Nanobody variants against a bacterial killer protein

Target, the bacterial killer protein: MIKSFKHKGLRKFFETGSVSGIQPGHKQKLRIRLIALDTATCIEDMNTPGWRLHSLKGDRQGLWAIDVNRNWRIVFEFKDGNAYIVDYEDYH

Starting nanobody (VHH): QLQLVESGGGLVQAGGSMRLSCAASGSVSRYVVGWHRQAPGKQRELVAAILFGITYYDDSVKGRFTISRDNTKNTVYLQMNSLKVEDTAVYYCARGGDSSTEETYWGQGTQVTVSS

Computed backbone of the complex, before any changes:
């Protein structure tokens, strides 16, 4: 279950379908990735080829990331089948 | 190299039903597989997608179309019910790639024509 968002535009998209706070061209990719995250029961459920599931290091230790494309990613904390502080960022 | 072959398209009257099949030469079980469509003069649009047991549908087809998968046959299906003239398009099957470079494998497409 997704329990919280850091990114307000991503939260609005997940809850309402509004693309006003996200890149409109990412709509389909974000939809599938968020549905997968909302239904995941363990972190391995996010380990889909092409998504490059990995843990972040340093100041962001304790967070996971998956790719949306080569420039954008979803970042989240995952604990006990729940996702927290779900964020969406350009990381180039 | 992964190959995708769509089948099941054709001519159908509005209100009718049709089932599309997408046979893959390799595994689809851990990948996003989607059905896209392109009407003449329009951009290709995602219609439905499946990942494991998770399904997505575009609002224009919700309640009418059902995506499903048979992993033992490496085949994905699109059941299309209550067809409308606006559903007329070439339908493409696509599978996500193995890398973050957005590599996507596409079939050649199958024509669906809905007559009034």
């Amino acid at each position: 279950m997704i329990k919280s968002f850091k990114h307000k535009g991503l939260r609005k998209f997940f809850e309402t379908g509004s693309v006003s706070g996200i890149q409109p061209g990412h709509k389909q990719k974000l939809r599938i990735r968020l549905i997968a995250l909302d239904t995941a029961t363990c972190i391995e459920d996010m380990n889909t080829p092409g998504w490059r599931l990995h843990s972040l290091k340093g100041d962001r230790q304790g967070l996971w990331a998956i790719d949306v494309n080569r420039n954008w990613r979803i970042v989240f904390e995952f604990k006990d089948g729940n996702a927290y502080i779900v964020d969406y960022e350009d990381y180039h | 190299q992964l190959q995708l072959v769509e089948s099941g398209g054709g001519l159908v009257q509005a209100g009718g039903s049709m089932r599309l099949s997408c046979a893959a030469s390799g595994s689809v079980s851990r990948y996003v597989v989607g059905w896209h469509r392109q009407a003449p003069g329009k951009q290709r649009e995602l219609v439905a997608a499946i990942l494991f047991g998770i399904t997505y549908y575009d609002d224009s087809v919700k309640g009418r179309f059902t995506i499903s998968r048979d992993n033992t046959k490496n085949t994905v299906y699109l059941q299309m019910n209550s067809l409308k003239v606006e559903d007329t398009a070439v339908y493409y099957c696509a599978r996500g790639g193995d890398s973050s470079t957005e590599e996507t494998y596409w079939g050649q497409g199958t024509q669906v024509t809905v007559s009034s």

Residues are numbered sequentially along each chain, without an antibody scheme. Every structure here, and every gain, loss or tie, was estimated by computation rather than measured.

The site combined a helical stretch of the target, from Gln28 to Thr39, with the loops around Pro49 and Asn69 and the strand residue Asp67. The starting nanobody set CDR2 mainly against the helix, CDR1 against target Ile32 and the Pro49 loop, and CDR3 against the target's polar Lys29, Arg52, Asp67 and Asn69. Each design was made from the running best, initially this nanobody.

The first design had methionine in place of Tyr31, a CDR1 residue that rested on target Pro49. It came out far behind the start in the prediction. No reliable bound structure emerged, so the cause is uncertain, though aromatic rings often stack well on proline and a flexible methionine may have been a poor substitute.

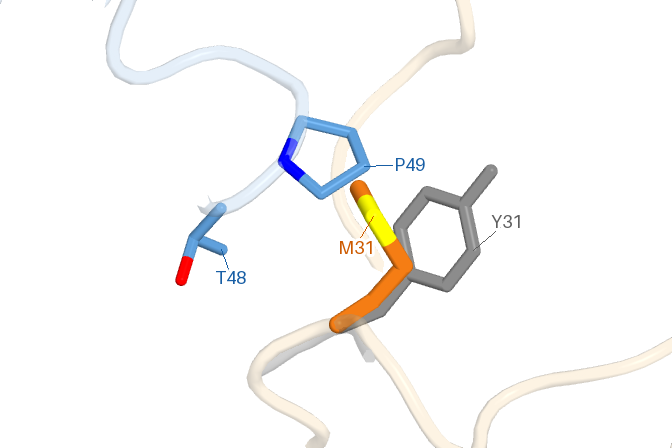
Methionine in place of Tyr31, overlaid on the earlier pose near target Thr48 and Pro49, with the old side chain gray, the new one orange and target residues blue. These views use one predicted model apiece and draw its polar contacts as dashes; the text counts only contacts that most of the models share.

Next came glycine in place of Arg30 and proline in place of Gly97. The arginine had hydrogen-bonded to the backbone of target Asn47, while Gly97, in CDR3, only grazed target Pro49 and Gly50. Predicted affinity was far lower, and the nanobody could not be placed with confidence. Both mutations alter backbone freedom, so either might have distorted its loop.

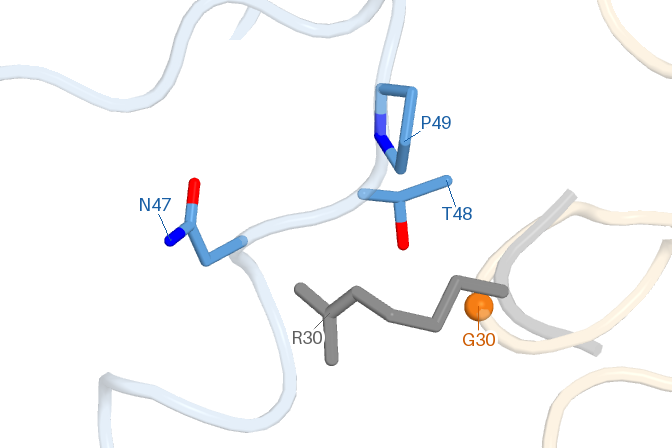
Glycine in place of Arg30, beside target Asn47, Thr48 and Pro49.

Another design combined lysine in place of Arg30 with aspartate in place of Glu102, which had formed a salt bridge with target Lys29 and a hydrogen bond with Asn69. It came out about level with the start in the prediction. The hydrogen bonds to target Asn47 and Asn69 disappeared while the salt bridge survived, suggesting that neither hydrogen bond was essential.

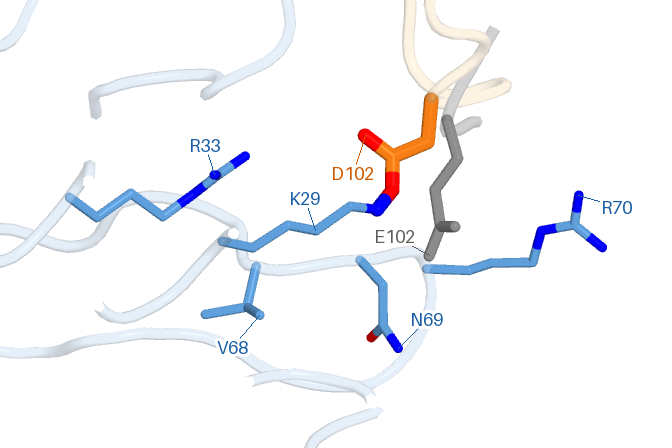
Aspartate in place of Glu102, among target Lys29, Arg33 and Asn69.

Tyrosine in place of Ile54 was paired with serine in place of Glu102. The isoleucine, in CDR2, had sat against Ile35, Ala36 and Thr39 on the target helix. This design was predicted to bind more weakly than the start and gave no dependable pose. A bulky ring on the helix or removal of the charge facing target Lys29 could have been responsible.

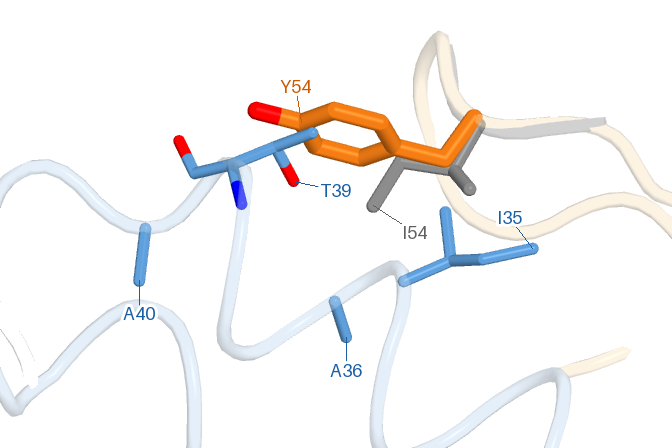
Tyrosine in place of Ile54, overlaid on the earlier pose beside target Ile35, Ala36 and Thr39.

Leucine in place of Phe52 changed a CDR2 residue that only brushed target Asp45 and Thr48. Predicted affinity was essentially unchanged. The leucine found no lasting contact, and elsewhere some contacts formed as others lapsed. The aromatic ring had apparently contributed little at this polar edge.

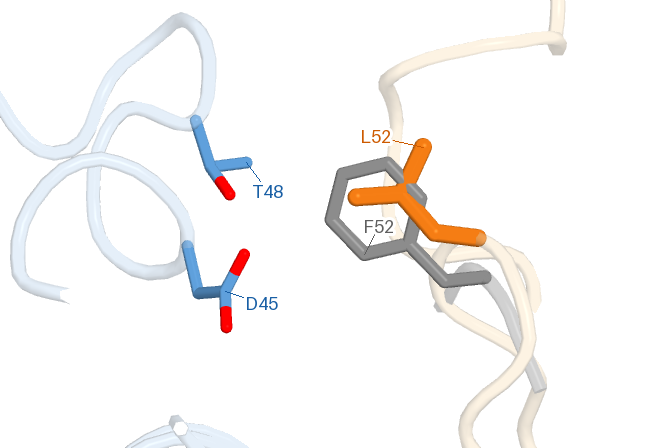
Leucine in place of Phe52, near target Asp45 and Thr48.

Leucine in place of Tyr31 came with glycine in place of Ser100. The tyrosine had covered target Pro49, and the serine, in CDR3, had touched target Arg52 and hydrogen-bonded to Asp67. The pair fell far behind the start in the prediction, with no trustworthy complex to inspect. Losing the ring may have been enough, as it was with methionine, but the glycine's share is unknown.

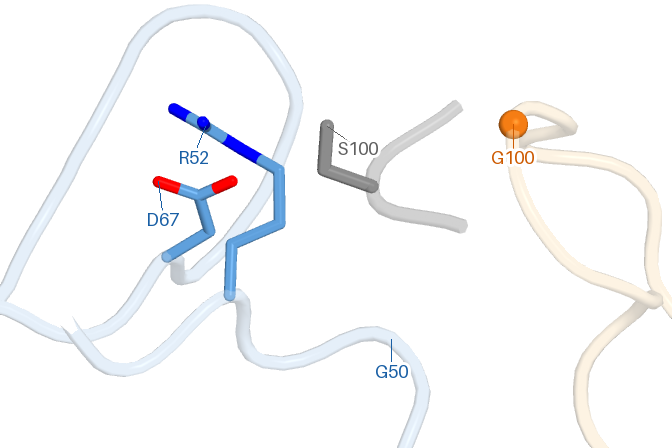
Glycine in place of Ser100, overlaid on the earlier pose near target Gly50, Arg52 and Asp67.

The following design had lysine in place of Phe52, the residue skirting target Asp45 and Thr48. It came out far ahead in the prediction and became the running best. The lysine lay loosely beside target Glu44, Asp45 and Asn47. In CDR3, Asp98 gained a backbone hydrogen bond with target Gly50 and Thr101 reached target Lys29 and Asp67, although binder Arg30 lost its bond to target Asn47. Since leucine had made no difference, the likeliest reason was a positive charge near two acidic residues, even without a defined salt bridge.

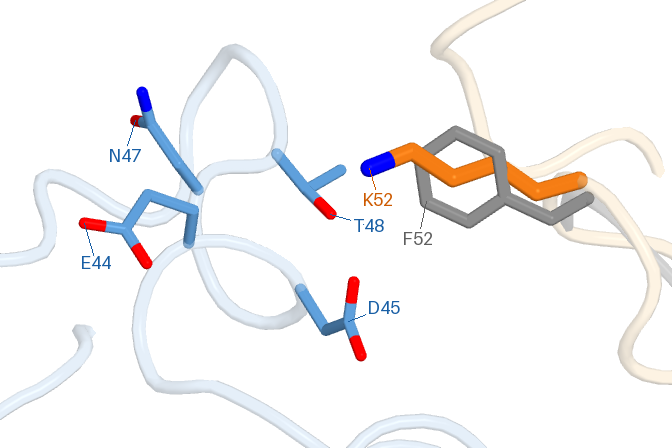
Lysine in place of Phe52, near target Glu44, Asp45 and Asn47.

With Lys52 kept, asparagine in place of Ala49 was combined with phenylalanine in place of Ile54. The alanine had lightly touched target Ile32, and the isoleucine had lain on target Ile35, Ala36 and Thr39. Predicted affinity was much lower than for the running best. The phenylalanine reached the same helix residues, but the asparagine held no stable contact, and binder Thr101 lost its hold on target Lys29, Asp67 and Val68. Either larger side chain could have disturbed the fit against the helix.

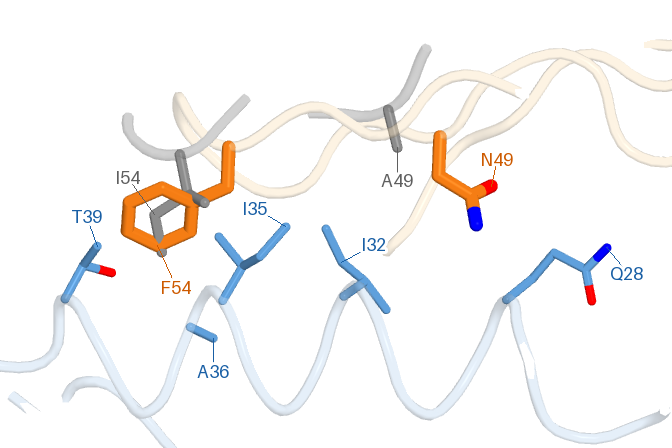
Phenylalanine in place of Ile54 and asparagine in place of Ala49, along target Ile32, Ile35, Ala36 and Thr39.

Glutamate in place of Gly96 added a side chain at a CDR3 position that had made no consistent contact. The design was predicted to bind more tightly and took over as the running best. Glu96 formed a salt bridge with target Arg33 and a hydrogen bond with Trp51. Binder Arg30 and Ser100 regained their hydrogen bonds, while Thr101 gave up contacts. The gain probably came from offering a carboxylate to a positive arginine and a neighboring hydrogen-bond donor.

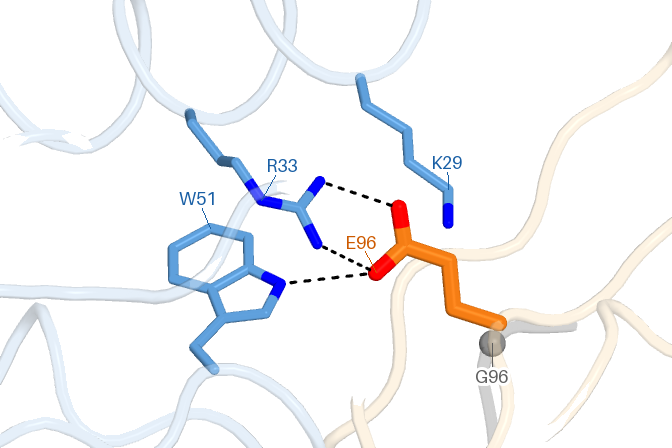
Glutamate in place of Gly96, with target Lys29, Arg33 and Trp51.

On the nanobody carrying Lys52 and Glu96, the next mutation was asparagine in place of Ser100, which had hydrogen-bonded to target Asp67 and the backbone of Arg70. The prediction showed no real change. The asparagine kept both bonds, added one to target Tyr91 and lay against Arg52, Asn69 and Arg70. Its extra polar contacts may only have repaid the cost of displacing water.

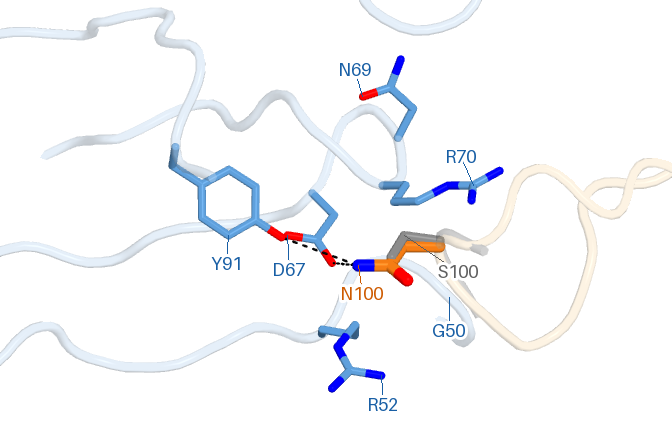
Asparagine in place of Ser100, among target Arg52, Asp67, Arg70 and Tyr91.

Serine in place of Thr101 trimmed a CDR3 residue that leaned on target Arg70. Predicted affinity stayed about the same. Ser101 made hydrogen bonds with target Lys29 and Gly50, while binder Ser100 let go of target Asp67. The loop seemed able to trade one set of polar contacts for another.

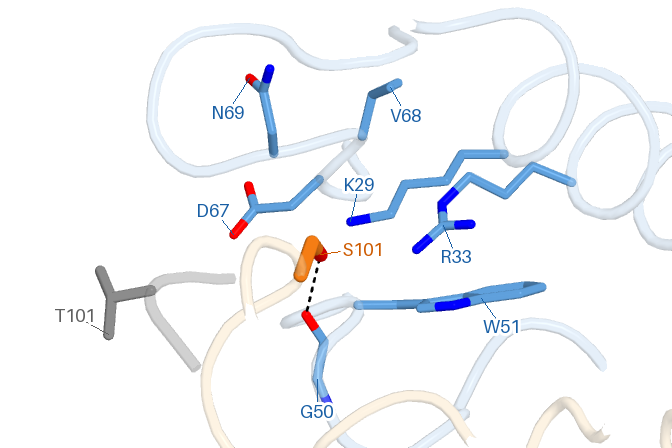
Serine in place of Thr101, with the earlier binder overlaid on the new pose near target Lys29, Gly50 and Asp67.

One design put tyrosine in place of both Val32 and Thr101. The valine, in CDR1, had nestled against target Ile32 and Trp51, and the threonine against target Arg70. It was predicted to bind far more weakly. Tyr32 touched target Ile32 but no longer Trp51, and Tyr101 stayed on Arg70. Binder Leu46, Ala49 and Tyr56 all lost helix contacts, which would fit a large ring at position 32 wedging the surfaces apart, although neither mutation was tested alone.

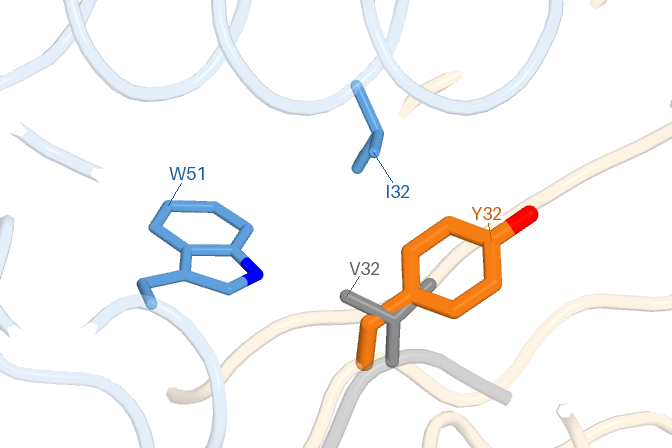
Tyrosine in place of Val32, beside target Ile32 and Trp51.

Tyrosine in place of Gly97 altered a residue at the fringe of target Pro49 and Gly50. This design came out behind the running best in the prediction. The ring hardly engaged those residues either. Binder Ser99 gained hydrogen bonds to target Arg33 and Gly50, but Ala49, Ile54 and Tyr56 each lost a contact with the helix. Glycine may allow a loop shape that keeps the nanobody seated, which would also fit the earlier design containing proline here.

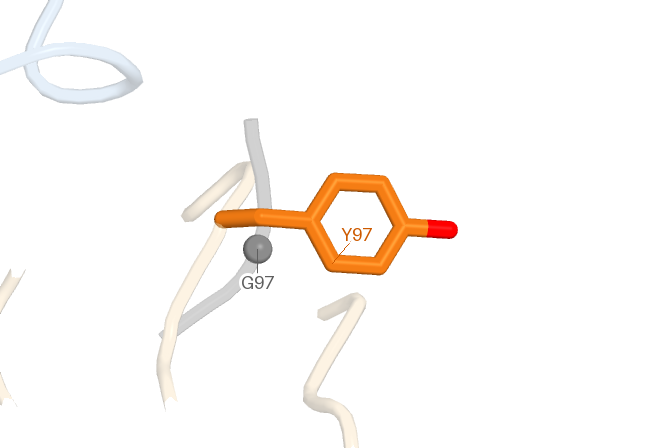
Tyrosine in place of Gly97, with no target residue near enough to be drawn.

Lysine in place of Ala49 was then tried with glycine in place of Asp98. The alanine had rested on target Ile32, and the aspartate had shared a backbone hydrogen bond with target Gly50. Predicted affinity dropped sharply. Gly98 kept that bond and Lys49 reached target Gln28 and Ile32, but binder Val32 parted from target Trp51 and Ile54 from Thr39. A long, positive side chain may have suited this basic helix poorly, or the glycine may have loosened CDR3.

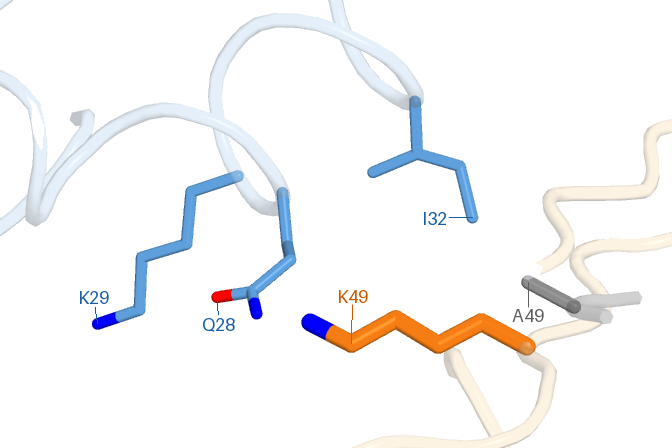
Lysine in place of Ala49, near target Gln28, Lys29 and Ile32.

Threonine in place of Ile54 was a single change at the position covering target Ile35, Ala36 and Thr39. The result was lower predicted affinity. The threonine still touched Ile35 and hydrogen-bonded to Thr39, but no longer met Ala36. The new bond apparently did not make up for the lost nonpolar surface.

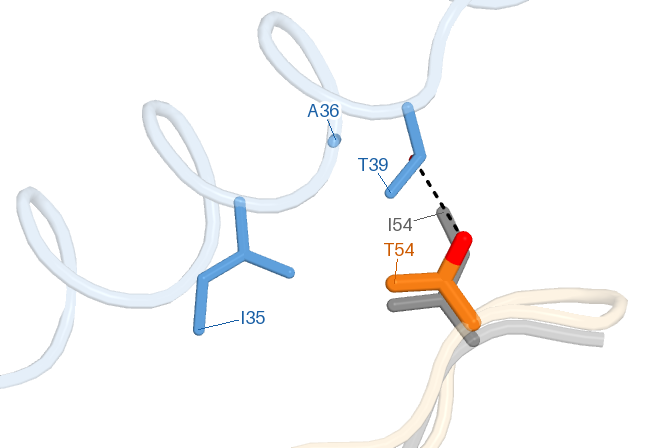
Threonine in place of Ile54, beside target Ile35, Ala36 and Thr39.

Methionine in place of Tyr56 was combined with arginine in place of Ser100. The tyrosine, in CDR2, had lain across target Arg31, Ile32 and Ile35, and the serine had bonded to target Asp67 and Arg70. This design came out ahead in the prediction, and both mutations passed into the running best. Met56 covered the same helix residues, while Arg100 lay against target Asp67 and Arg52 despite the latter's like charge. The backbone of binder Tyr57 gained a hydrogen bond to target Arg31, and Ser99 bonded to target Arg33 and Gly50. A flexible methionine may have let CDR2 settle more closely, but the credit cannot be divided.

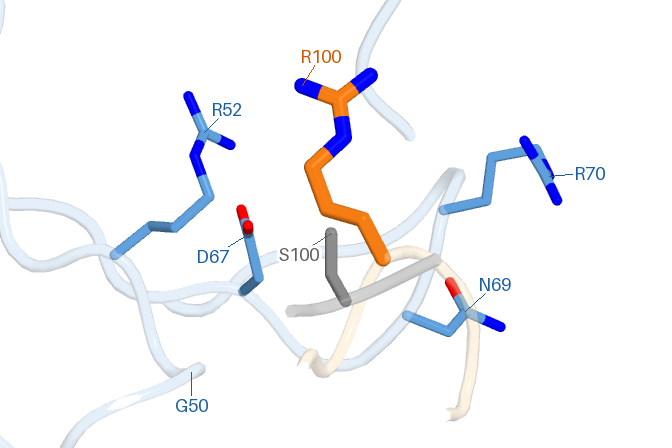
Arginine in place of Ser100, among target Arg52, Asp67 and Arg70.

From there, methionine in place of Tyr31 was paired with tyrosine in place of Met56, changing the residues on target Pro49 and on target Arg31, Ile32 and Ile35. Binding was predicted to be weaker. Both new side chains kept those partners, but the bond from binder Tyr57 to target Arg31 and the salt bridge from Glu102 to target Lys29 were lost. Methionine at position 31 had already been costly alone, so this did not establish the value of Met56.

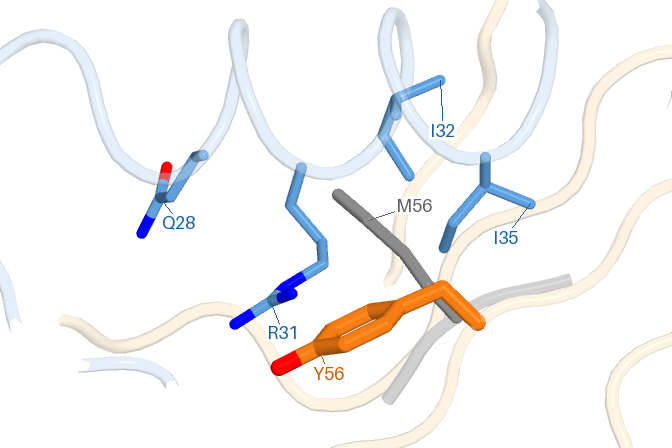
Tyrosine in place of Met56, against target Arg31, Ile32 and Ile35.

Valine in place of Ile54 shortened the side chain on target Ile35, Ala36 and Thr39. It roughly tied with the running best in the prediction. Valine kept Ile35 and Thr39 and, like threonine, lost Ala36. As those two side chains are similar in shape, threonine's setback probably reflected its polarity more than its size.

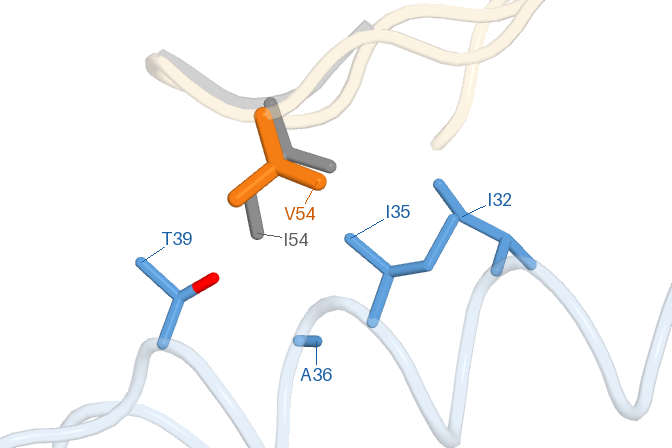
Valine in place of Ile54, beside target Ile35, Ala36 and Thr39.

Glutamine in place of Arg100 removed the charge lying against target Arg52 and Asp67. Predicted affinity was about equal, and the running best stood. The glutamine touched both residues and hydrogen-bonded to target Asp67 and Tyr91, while binder Glu102 lost its salt bridge with target Lys29. A positive charge at position 100 therefore seemed unnecessary.

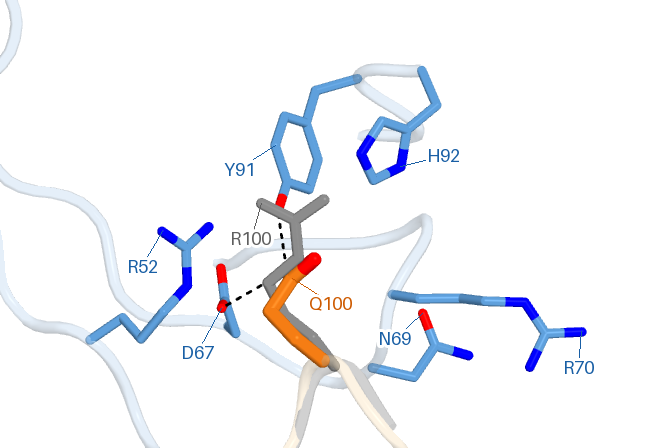
Glutamine in place of Arg100, among target Arg52, Asp67 and Tyr91.

The best design overall carried Lys52, Glu96, Met56 and Arg100. It had a confidently modelled interface and was predicted to bind far more tightly than the start.

Its sequence: QLQLVESGGGLVQAGGSMRLSCAASGSVSRYVVGWHRQAPGKQRELVAAILKGITMYDDSVKGRFTISRDNTKNTVYLQMNSLKVEDTAVYYCAREGDSRTEETYWGQGTQVTVSS

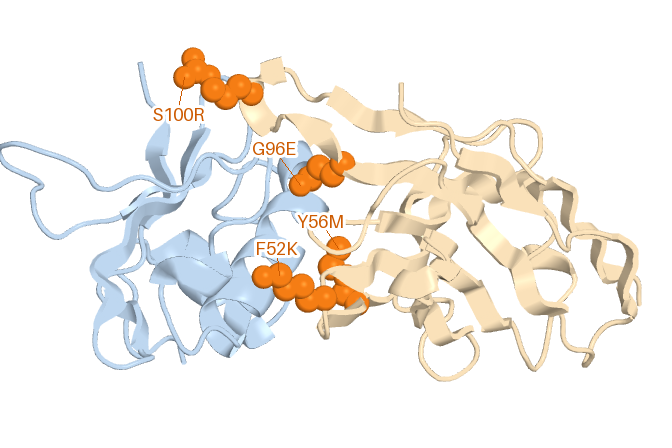
The whole final complex, with the target pale blue, the binder pale orange and the side chains that differ from the start as orange spheres.

The predictions favor a binder that matches this target's charges around a snug nonpolar center. The clearest preferences, each isolated by a single mutation, were lysine at binder position 52, near target Glu44 and Asp45, and glutamate at 96, facing target Arg33 and Trp51. Over the helix and Trp51, the favored designs kept binder Val32, Ala49 and Leu51, with isoleucine or valine at 54. They also kept the Tyr31 ring on target Pro49 and glycine at 97. Methionine at 56 was favored in combination with arginine at 100, though glutamine served about as well at 100. Positions 100 to 102 accepted several polar side chains, and extra hydrogen bonds there did not by themselves raise predicted affinity.

The predictions argue against an aliphatic replacement for Tyr31, a polar residue at 54 and a large one at 97. Designs with bulkier side chains at 32, 49 or 54 also came out behind, but each carried a second mutation, so that warning is less certain.